Designing a minibinder against a bacterial DIP1984 family protein

A tryptophan on a helix of the target, a bacterial DIP1984 family protein, is the most distinctive residue of this site, and all three helices of the 88-residue starting binder reach it. Every structure here is predicted, and every change in binding is a model's estimate rather than a measurement.

Target sequence: MHTYAAILKKGNGMKLAEALITRASMQTKALEFRSRLENNALVQEGELPTEDPHDLFDEYEQLLKNLENLIARINLTNATTSVDGVTITELIATKDCLKQKVSTYINFINSASQIVSRHRPTEIKIKSTVNVKEFQTKADQFSSELRKLEMKLQELNWTTELI

Starting binder: MSRKEIALEMMSLIMDALEKIEDLQDEESIKFAIELNERMIEAFRNKKSIDTMIKVFKDVLEEILENYSDYLTPEEIKEMEEVIKEVD

A model of the two together, with the target as the first chain:
């Protein structure tokens, strides 16, 4: 209903959470233009397209201009907002790497925990190369740290004003 | 969990799920994601109370579960159902 220019006006008090959702919505709307343009590229002789492609491209380009502004403001906000000397940008990097580490530990533990049935004969003895319980304890610790960091980032998204 | 913590968890689950739905890139999924994003944006823009935000997020989660549960893991479905139950 409202234009993106009006929604994104500086001084509107937009929180980072709203900004992130708005950015996602604008990116998804840009994909919708793909279909609208394709549907209006050709018509039967003597007919008009349902939507004028020139108007569609004008609307699309205005959407992208507003999206460009929003992306820049989100990145600036993340880079300049600190908690205990650590920026949101740095916290996001820590979260992403911690998420990858947790996934690696879980996948490795699953591989190291494969158990051959005791009722099946085998010619080759298979065993874990590590203490699986110790690795599971580390995985649980890292998973707990990840959940705490994810909640902290979401709280920052709700309380931080978009610059 | 406090009301604020519930809302934060709901928002995290919604954003993750809508990203998956958007990545399907078919017209129906794109329109679905746009509609739900707009409802969340409207709630933020109008500075709704935390309790009103929770109602909006609950409705959004229920629509995701109703229409796109096949694209979610059992763990994601369980998390969504648990947070919805917590506010019922």
């Amino acid at each position: 209903m409202h234009t993106y220019a009006a929604i994104l006006k500086k001084g509107n008090g937009m929180k980072l959470a709203e900004a992130l959702i708005t950015r996602a919505s604008m990116q998804t709307k840009a994909l919708e233009f793909r279909s609208r343009l394709e549907n209006n590229a050709l018509v039967q002789e003597g007919e008009l397209p349902t939507e004028d492609p020139h108007d569609l491209f004008d609307e699309y380009e205005q959407l992208l201009k507003n999206l460009e502004n929003l992306i820049a403001r989100i990145n600036l906000t993340n880079a300049t907002t600190s908690v205990d000397g650590v920026t949101i940008t740095e916290l996001i990097a820590t979260k992403d790497c911690l998420k990858q580490k947790v996934s690696t530990y879980i996948n490795f533990i699953n591989s190291a925990s494969q158990i051959v049935s005791r009722h099946r004969p085998t010619e080759i003895k298979i065993k874990s190369t590590v203490n699986v319980k110790e690795f599971q304890t580390k995985a649980d610790q890292f998973s707990s740290e990840l959940r705490k960091l994810e909640m902290k980032l979401q709280e920052l998204n709700w309380t931080t004003e978009l610059i | 969990m406090s009301r604020k913590e519930i809302a934060l968890e709901m928002m995290s689950l919604i954003m993750d799920a809508l990203e998956k739905i958007e990545d399907l890139q078919d017209e129906e999924s794109i329109k679905f994601a746009i509609e739900l994003n707009e409802r969340m944006i409207e709630a933020f823009r109008n500075k709704k109370s935390i309790d009103t935000m929770i109602k909006v997020f609950k409705d959004v989660l229920e629509e995701i579960l109703e229409n796109y549960s096949d694209y979610l893991t059992p763990e994601e479905i369980k998390e969504m159902e648990e947070v919805i139950k917590e506010v019922d």

The tryptophan is target W158, and the site also takes in M151, Q154, E155 and a helical stretch from A17 to S35. Each mutant is made from, and compared with, the reference: the best design so far, initially the starting binder. Substitutions are always in the binder.

Q: Binder I34, in helix 2, lies against target T28, K29 and E32. How does I34->K fare?

A: It ranks far worse, and the model cannot place it on the target with confidence. There are no reliable new contacts to read, but lysine may sacrifice a snug nonpolar fit while bringing positive charge near target K29.

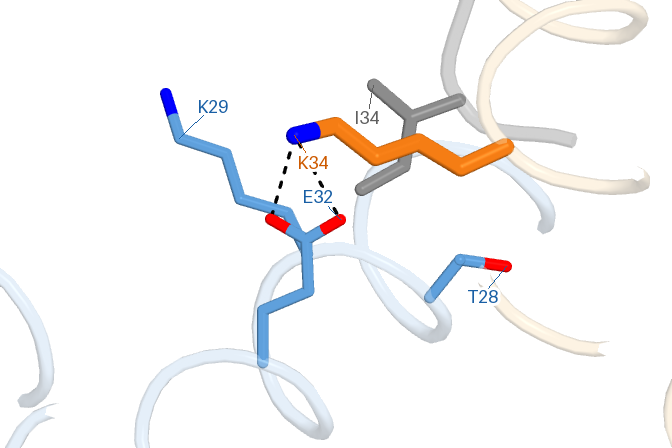
I34->K beside target T28, K29 and E32, with the old side chain gray, the new one orange and target residues blue. These views use one predicted model apiece and draw its polar contacts as dashes; only those that persist from model to model count as bonds in the text.

Q: Binder L8, in helix 1, touches target M151, Q154, E155 and W158. What does L8->Y do?

A: This mutant is a far better predicted binder and becomes the reference. Tyrosine keeps the same neighbors, and its broad ring probably covers them more fully. Binder S12 gains a hydrogen bond to target Q154 and binder D16 a salt bridge to target K99, while binder K4 loses its salt bridge to target E155.

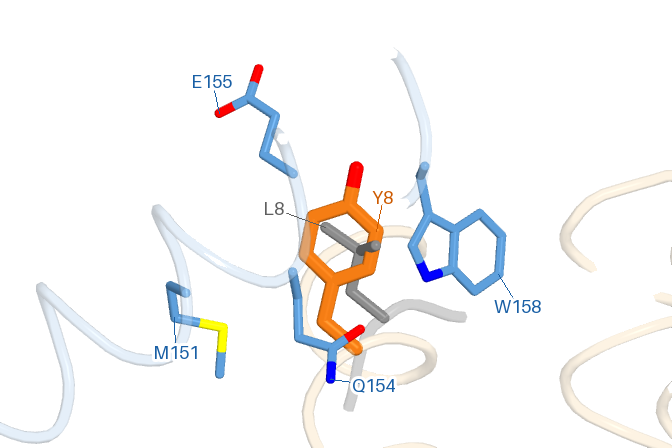
L8->Y with target M151, Q154, E155 and W158.

Q: Binder M11, in helix 1, contacts target A17, I21 and W158, while binder I30, in helix 2, meets target T28 and E32. What follows from M11->H with I30->L?

A: The mutant ranks better, so both substitutions join Y8 in the reference. H11 rests against target Q154 and W158 and hydrogen-bonds to both, which methionine is poorly equipped to do. L30 touches target T28 and L31, and binder Q25 also reaches L31. The new hydrogen bonds may help, but neither substitution can be credited alone.

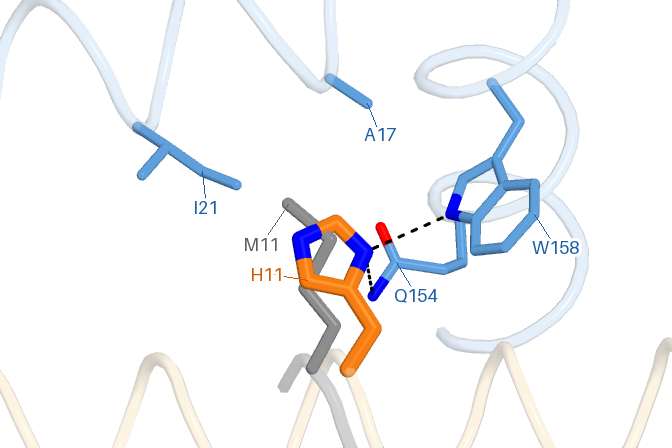
M11->H with target A17, I21, Q154 and W158.

Q: Binder M40, in helix 2, leans on target I21. How does M40->V compare?

A: It is a poorer predicted binder. Valine still reaches I21, but binder H11 loses its hydrogen bond to target W158 and its packing against Q154, and binder S12 loses its bond to Q154. A short, branched side chain may fit this space less well and shift helix 1.

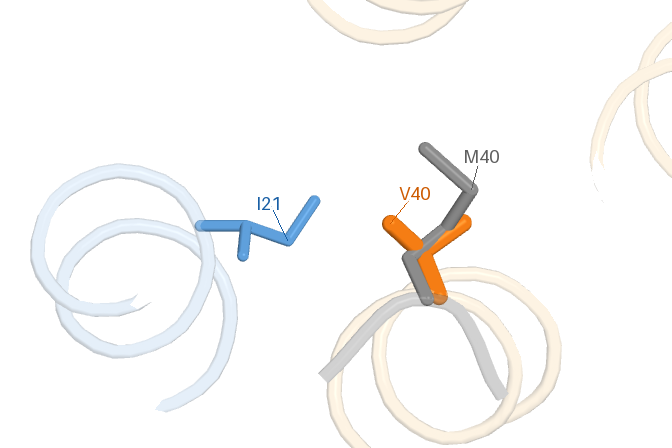
M40->V with target I21.

Q: Binder E9, in helix 1, has no steady contact with the target. What happens with E9->K?

A: The mutant ranks worse. Lysine only grazes target M151, while the hydrogen bonds from binder H11 to target W158 and binder S12 to target Q154 vanish, as does binder Q25's contact with target L31. The charge reversal may act indirectly, since its own contact explains little.

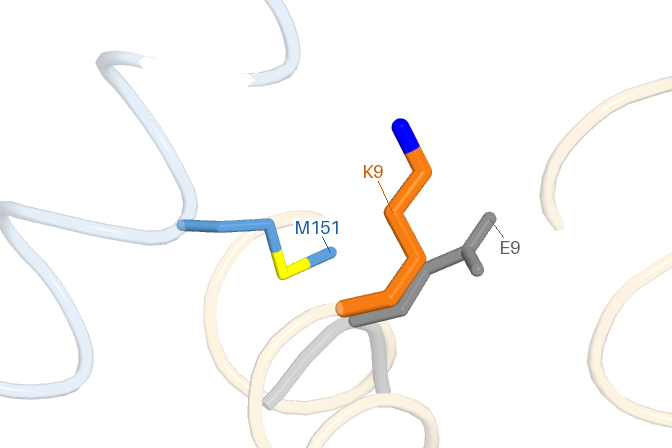
E9->K with target M151.

Q: Binder D23, in helix 1, makes no lasting target contact, and binder M40 touches target I21. What comes of pairing D23->E with M40->V?

A: The pair ranks worse. E23 stays clear of the target and V40 still meets I21. Binder H11 and S12 lose the same contacts as with M40->V alone, so valine is the likely cause.

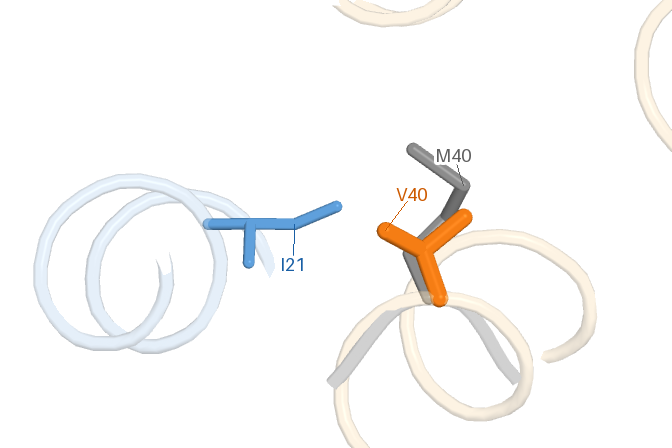
M40->V, from the paired mutant, with target I21.

Q: Binder E5, in helix 1, contacts target M151, and binder K31, in helix 2, contacts target E32. How do E5->D and K31->M fare together?

A: They give a poorer predicted binder. The shorter D5 only brushes M151, while M31 still touches E32 but offers no positive charge. Binder E27 now sits close to that like-charged glutamate, and binder Q25 leaves target L31. Lost reach and charge repulsion are both plausible causes.

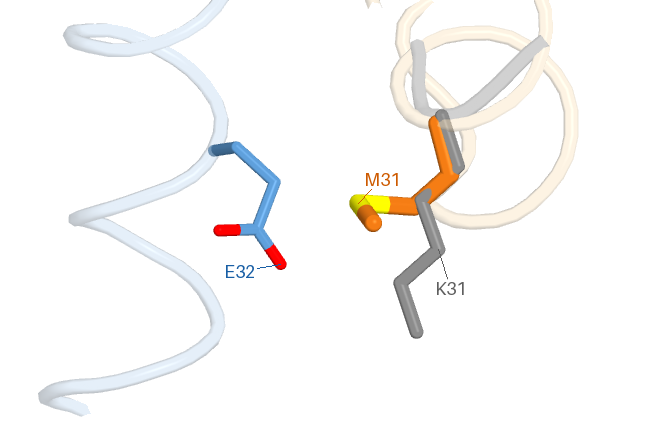
K31->M with target E32.

Q: Binder F57, in helix 3, sits against target W158. What is the effect of F57->M?

A: The mutant ranks worse. Methionine keeps the contact, but binder H11 shifts toward target A17 and I21, giving up its hydrogen bond to W158, and binder S12 loses its bond to target Q154. A rigid aromatic ring probably supports the arrangement around the tryptophan better.

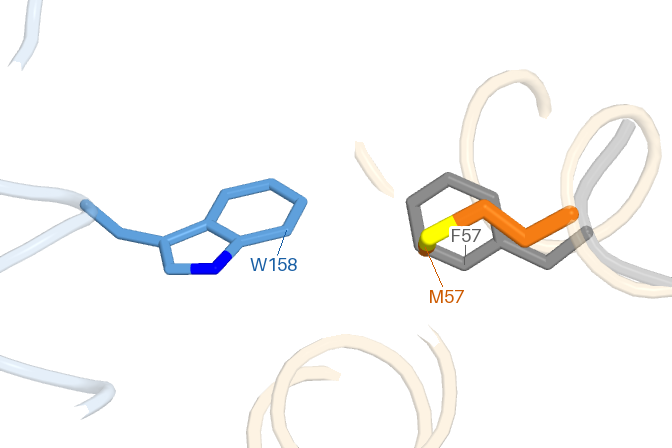
F57->M with target W158.

Q: Binder R45, in helix 2, touches target I7 and forms a salt bridge with target E18, while binder F57 meets target W158. What about R45->N with F57->L?

A: This combination is a poorer predicted binder. N45 just skims target H2 and E18, with no salt bridge. L57 still touches W158, but binder H11 and S12 lose the same hydrogen bonds as with F57->M. Removing the charge, the ring or both could be responsible.

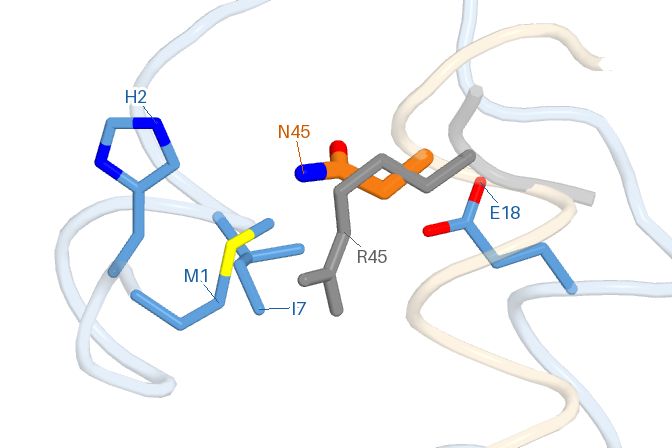
R45->N with target M1, H2, I7 and E18.

Q: In helix 2, binder N37 contacts target I21 and S25, and binder M40 shares I21. How does N37->T with M40->F rank?

A: It ranks worse. Both new residues touch I21, but T37 no longer reaches S25, and binder Q25 loses target L31. Threonine's short reach or phenylalanine's stiff bulk may spoil the fit, though their effects cannot be separated.

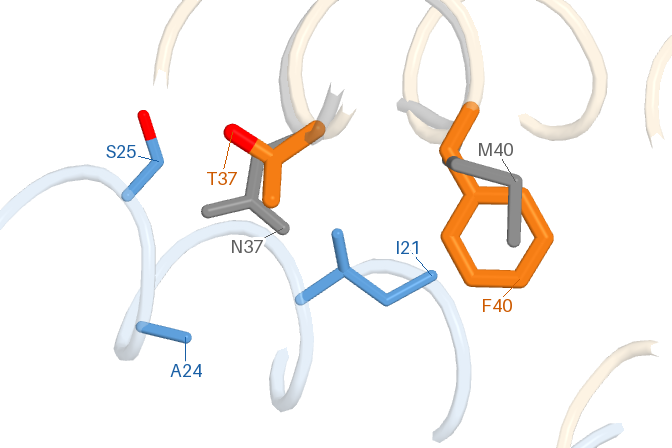
N37->T and M40->F with target I21, A24 and S25.

Q: Binder D23 has no steady partner on the target. What does D23->E do alone?

A: The ranking is about the same, and the reference stands. Glutamate keeps the charge and likewise finds no partner. This supports the inference that valine caused the decline when D23->E was paired with M40->V.

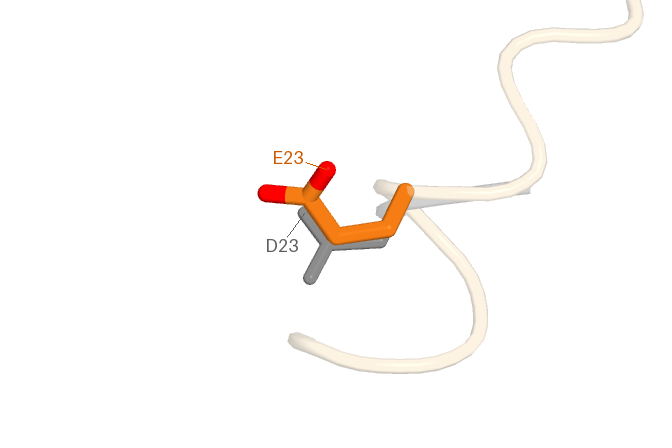
D23->E, with no target residue close enough to draw.

Q: Binder R45 lies along target I7 and pairs with target E18. How does R45->W fare?

A: It is a poorer predicted binder. Tryptophan touches target H2, A6, I7 and K10 and hydrogen-bonds to H2, but the salt bridge is gone. Binder H11 also loses its bonds to target Q154 and W158 and turns toward A17. The wider contact apparently does not repay these losses.

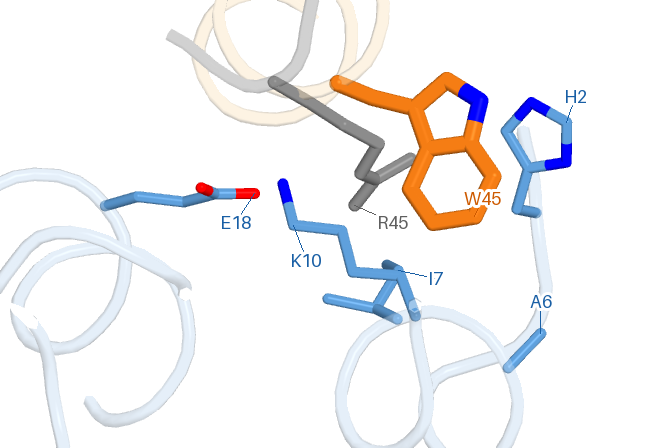
R45->W with target H2, A6, I7, K10 and E18.

Q: Binder L18, in helix 1, makes no consistent target contact. What does L18->I change?

A: The mutant ranks about level with the reference and is not adopted. Isoleucine, similar in size and chemistry, also stays off the target. Binder Q25 loses target L31, which suggests that this contact matters little by itself.

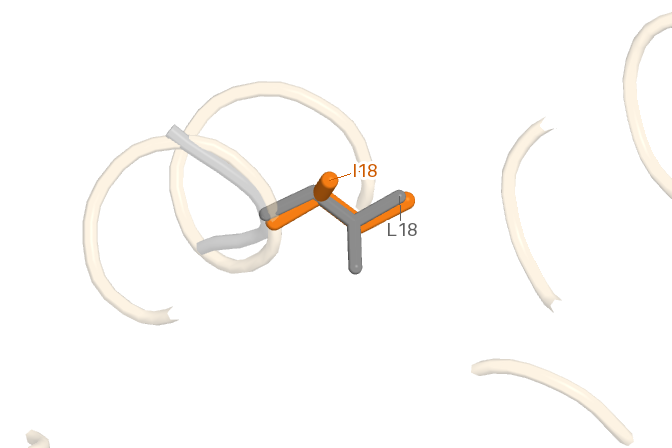
L18->I, with no target residue near enough to show.

Q: Binder Y8 contacts target M151, Q154, E155 and W158, with a hydrogen bond to Q154 involving the backbone, and binder S12 also bonds to Q154. What results from Y8->M with S12->D?

A: The mutant ranks worse. M8 retains only Q154 and W158. D12 still hydrogen-bonds to Q154, but binder H11 loses its bonds to Q154 and W158. Reduced coverage at position 8 is a plausible cause, although the added charge may contribute.

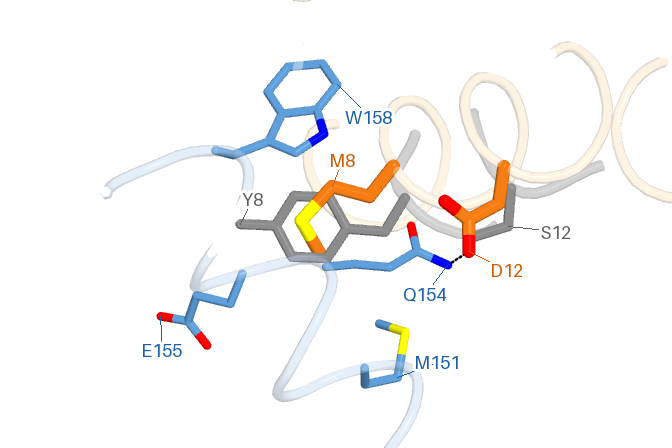
Y8->M and S12->D with target M151, Q154, E155 and W158.

Q: Binder Y8 spans the target patch from M151 to W158. How does Y8->I compare?

A: It is a far poorer predicted binder. Isoleucine touches Q154 and W158 but misses M151 and E155. Binder A7 loses W158, and binder H11 loses Q154. A compact, branched side chain seems unable to fill the space that the ring occupies.

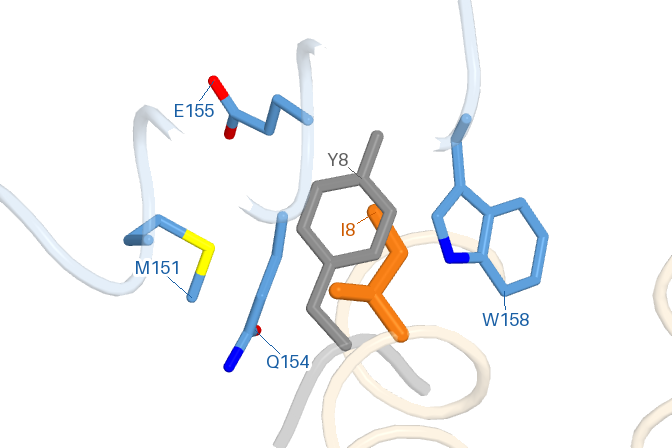
Y8->I with target M151, Q154, E155 and W158.

Q: Binder M40 rests on target I21. What happens with M40->W?

A: This mutant ranks worse. Tryptophan keeps I21, and binder M15 gains target L20, but binder H11 loses its bond to target W158 and binder I41 loses target T22. Since smaller and larger replacements both fall short, methionine's intermediate size and flexibility probably suit the space.

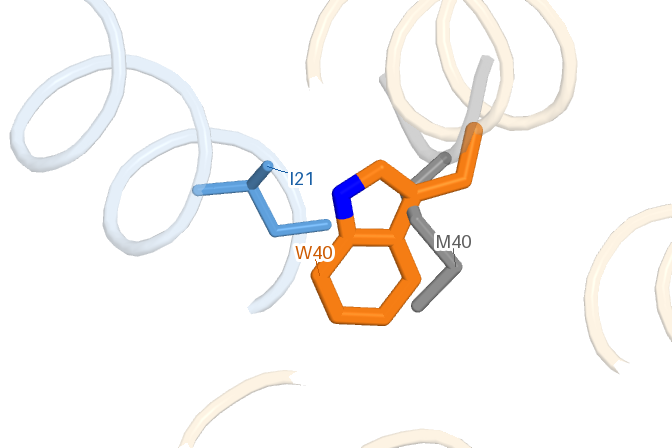
M40->W with target I21.

The best design overall carries L8->Y, M11->H and I30->L. It is a far better predicted binder than the start, with a confidently modelled interface.

Final binder: MSRKEIAYEMHSLIMDALEKIEDLQDEESLKFAIELNERMIEAFRNKKSIDTMIKVFKDVLEEILENYSDYLTPEEIKEMEEVIKEVD

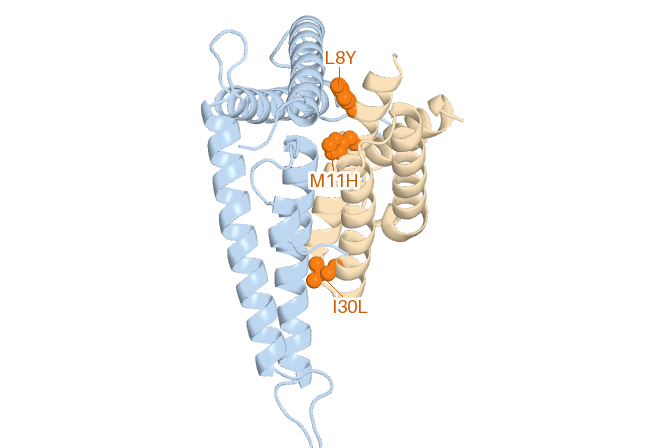
The final complex, with the target pale blue, the binder pale orange and side chains that differ from the start as orange spheres.

The predictions favor a binder that surrounds target W158 and covers the neighboring M151, Q154 and E155. Tyrosine at binder position 8 has the clearest support, and phenylalanine is preferred at 57. H11 and S12 supply hydrogen bonds here that many poorer mutants lose, although H11's benefit is seen only together with L30. Binder A7, F44, I50 and M53 complete the nonpolar surround but are untested.

Along helix 2, the predictions favor isoleucine at 34 against target T28, K29 and E32, flexible methionine at 40 against target I21, and arginine at 45 to pair with target E18. They disfavor lysine at 34 or 9, smaller side chains at 8, valine or bulky rings at 40, and loss of the ring at 57 or the charge at 45. Conservative substitutions at 18 and 23, off the interface, make little predicted difference.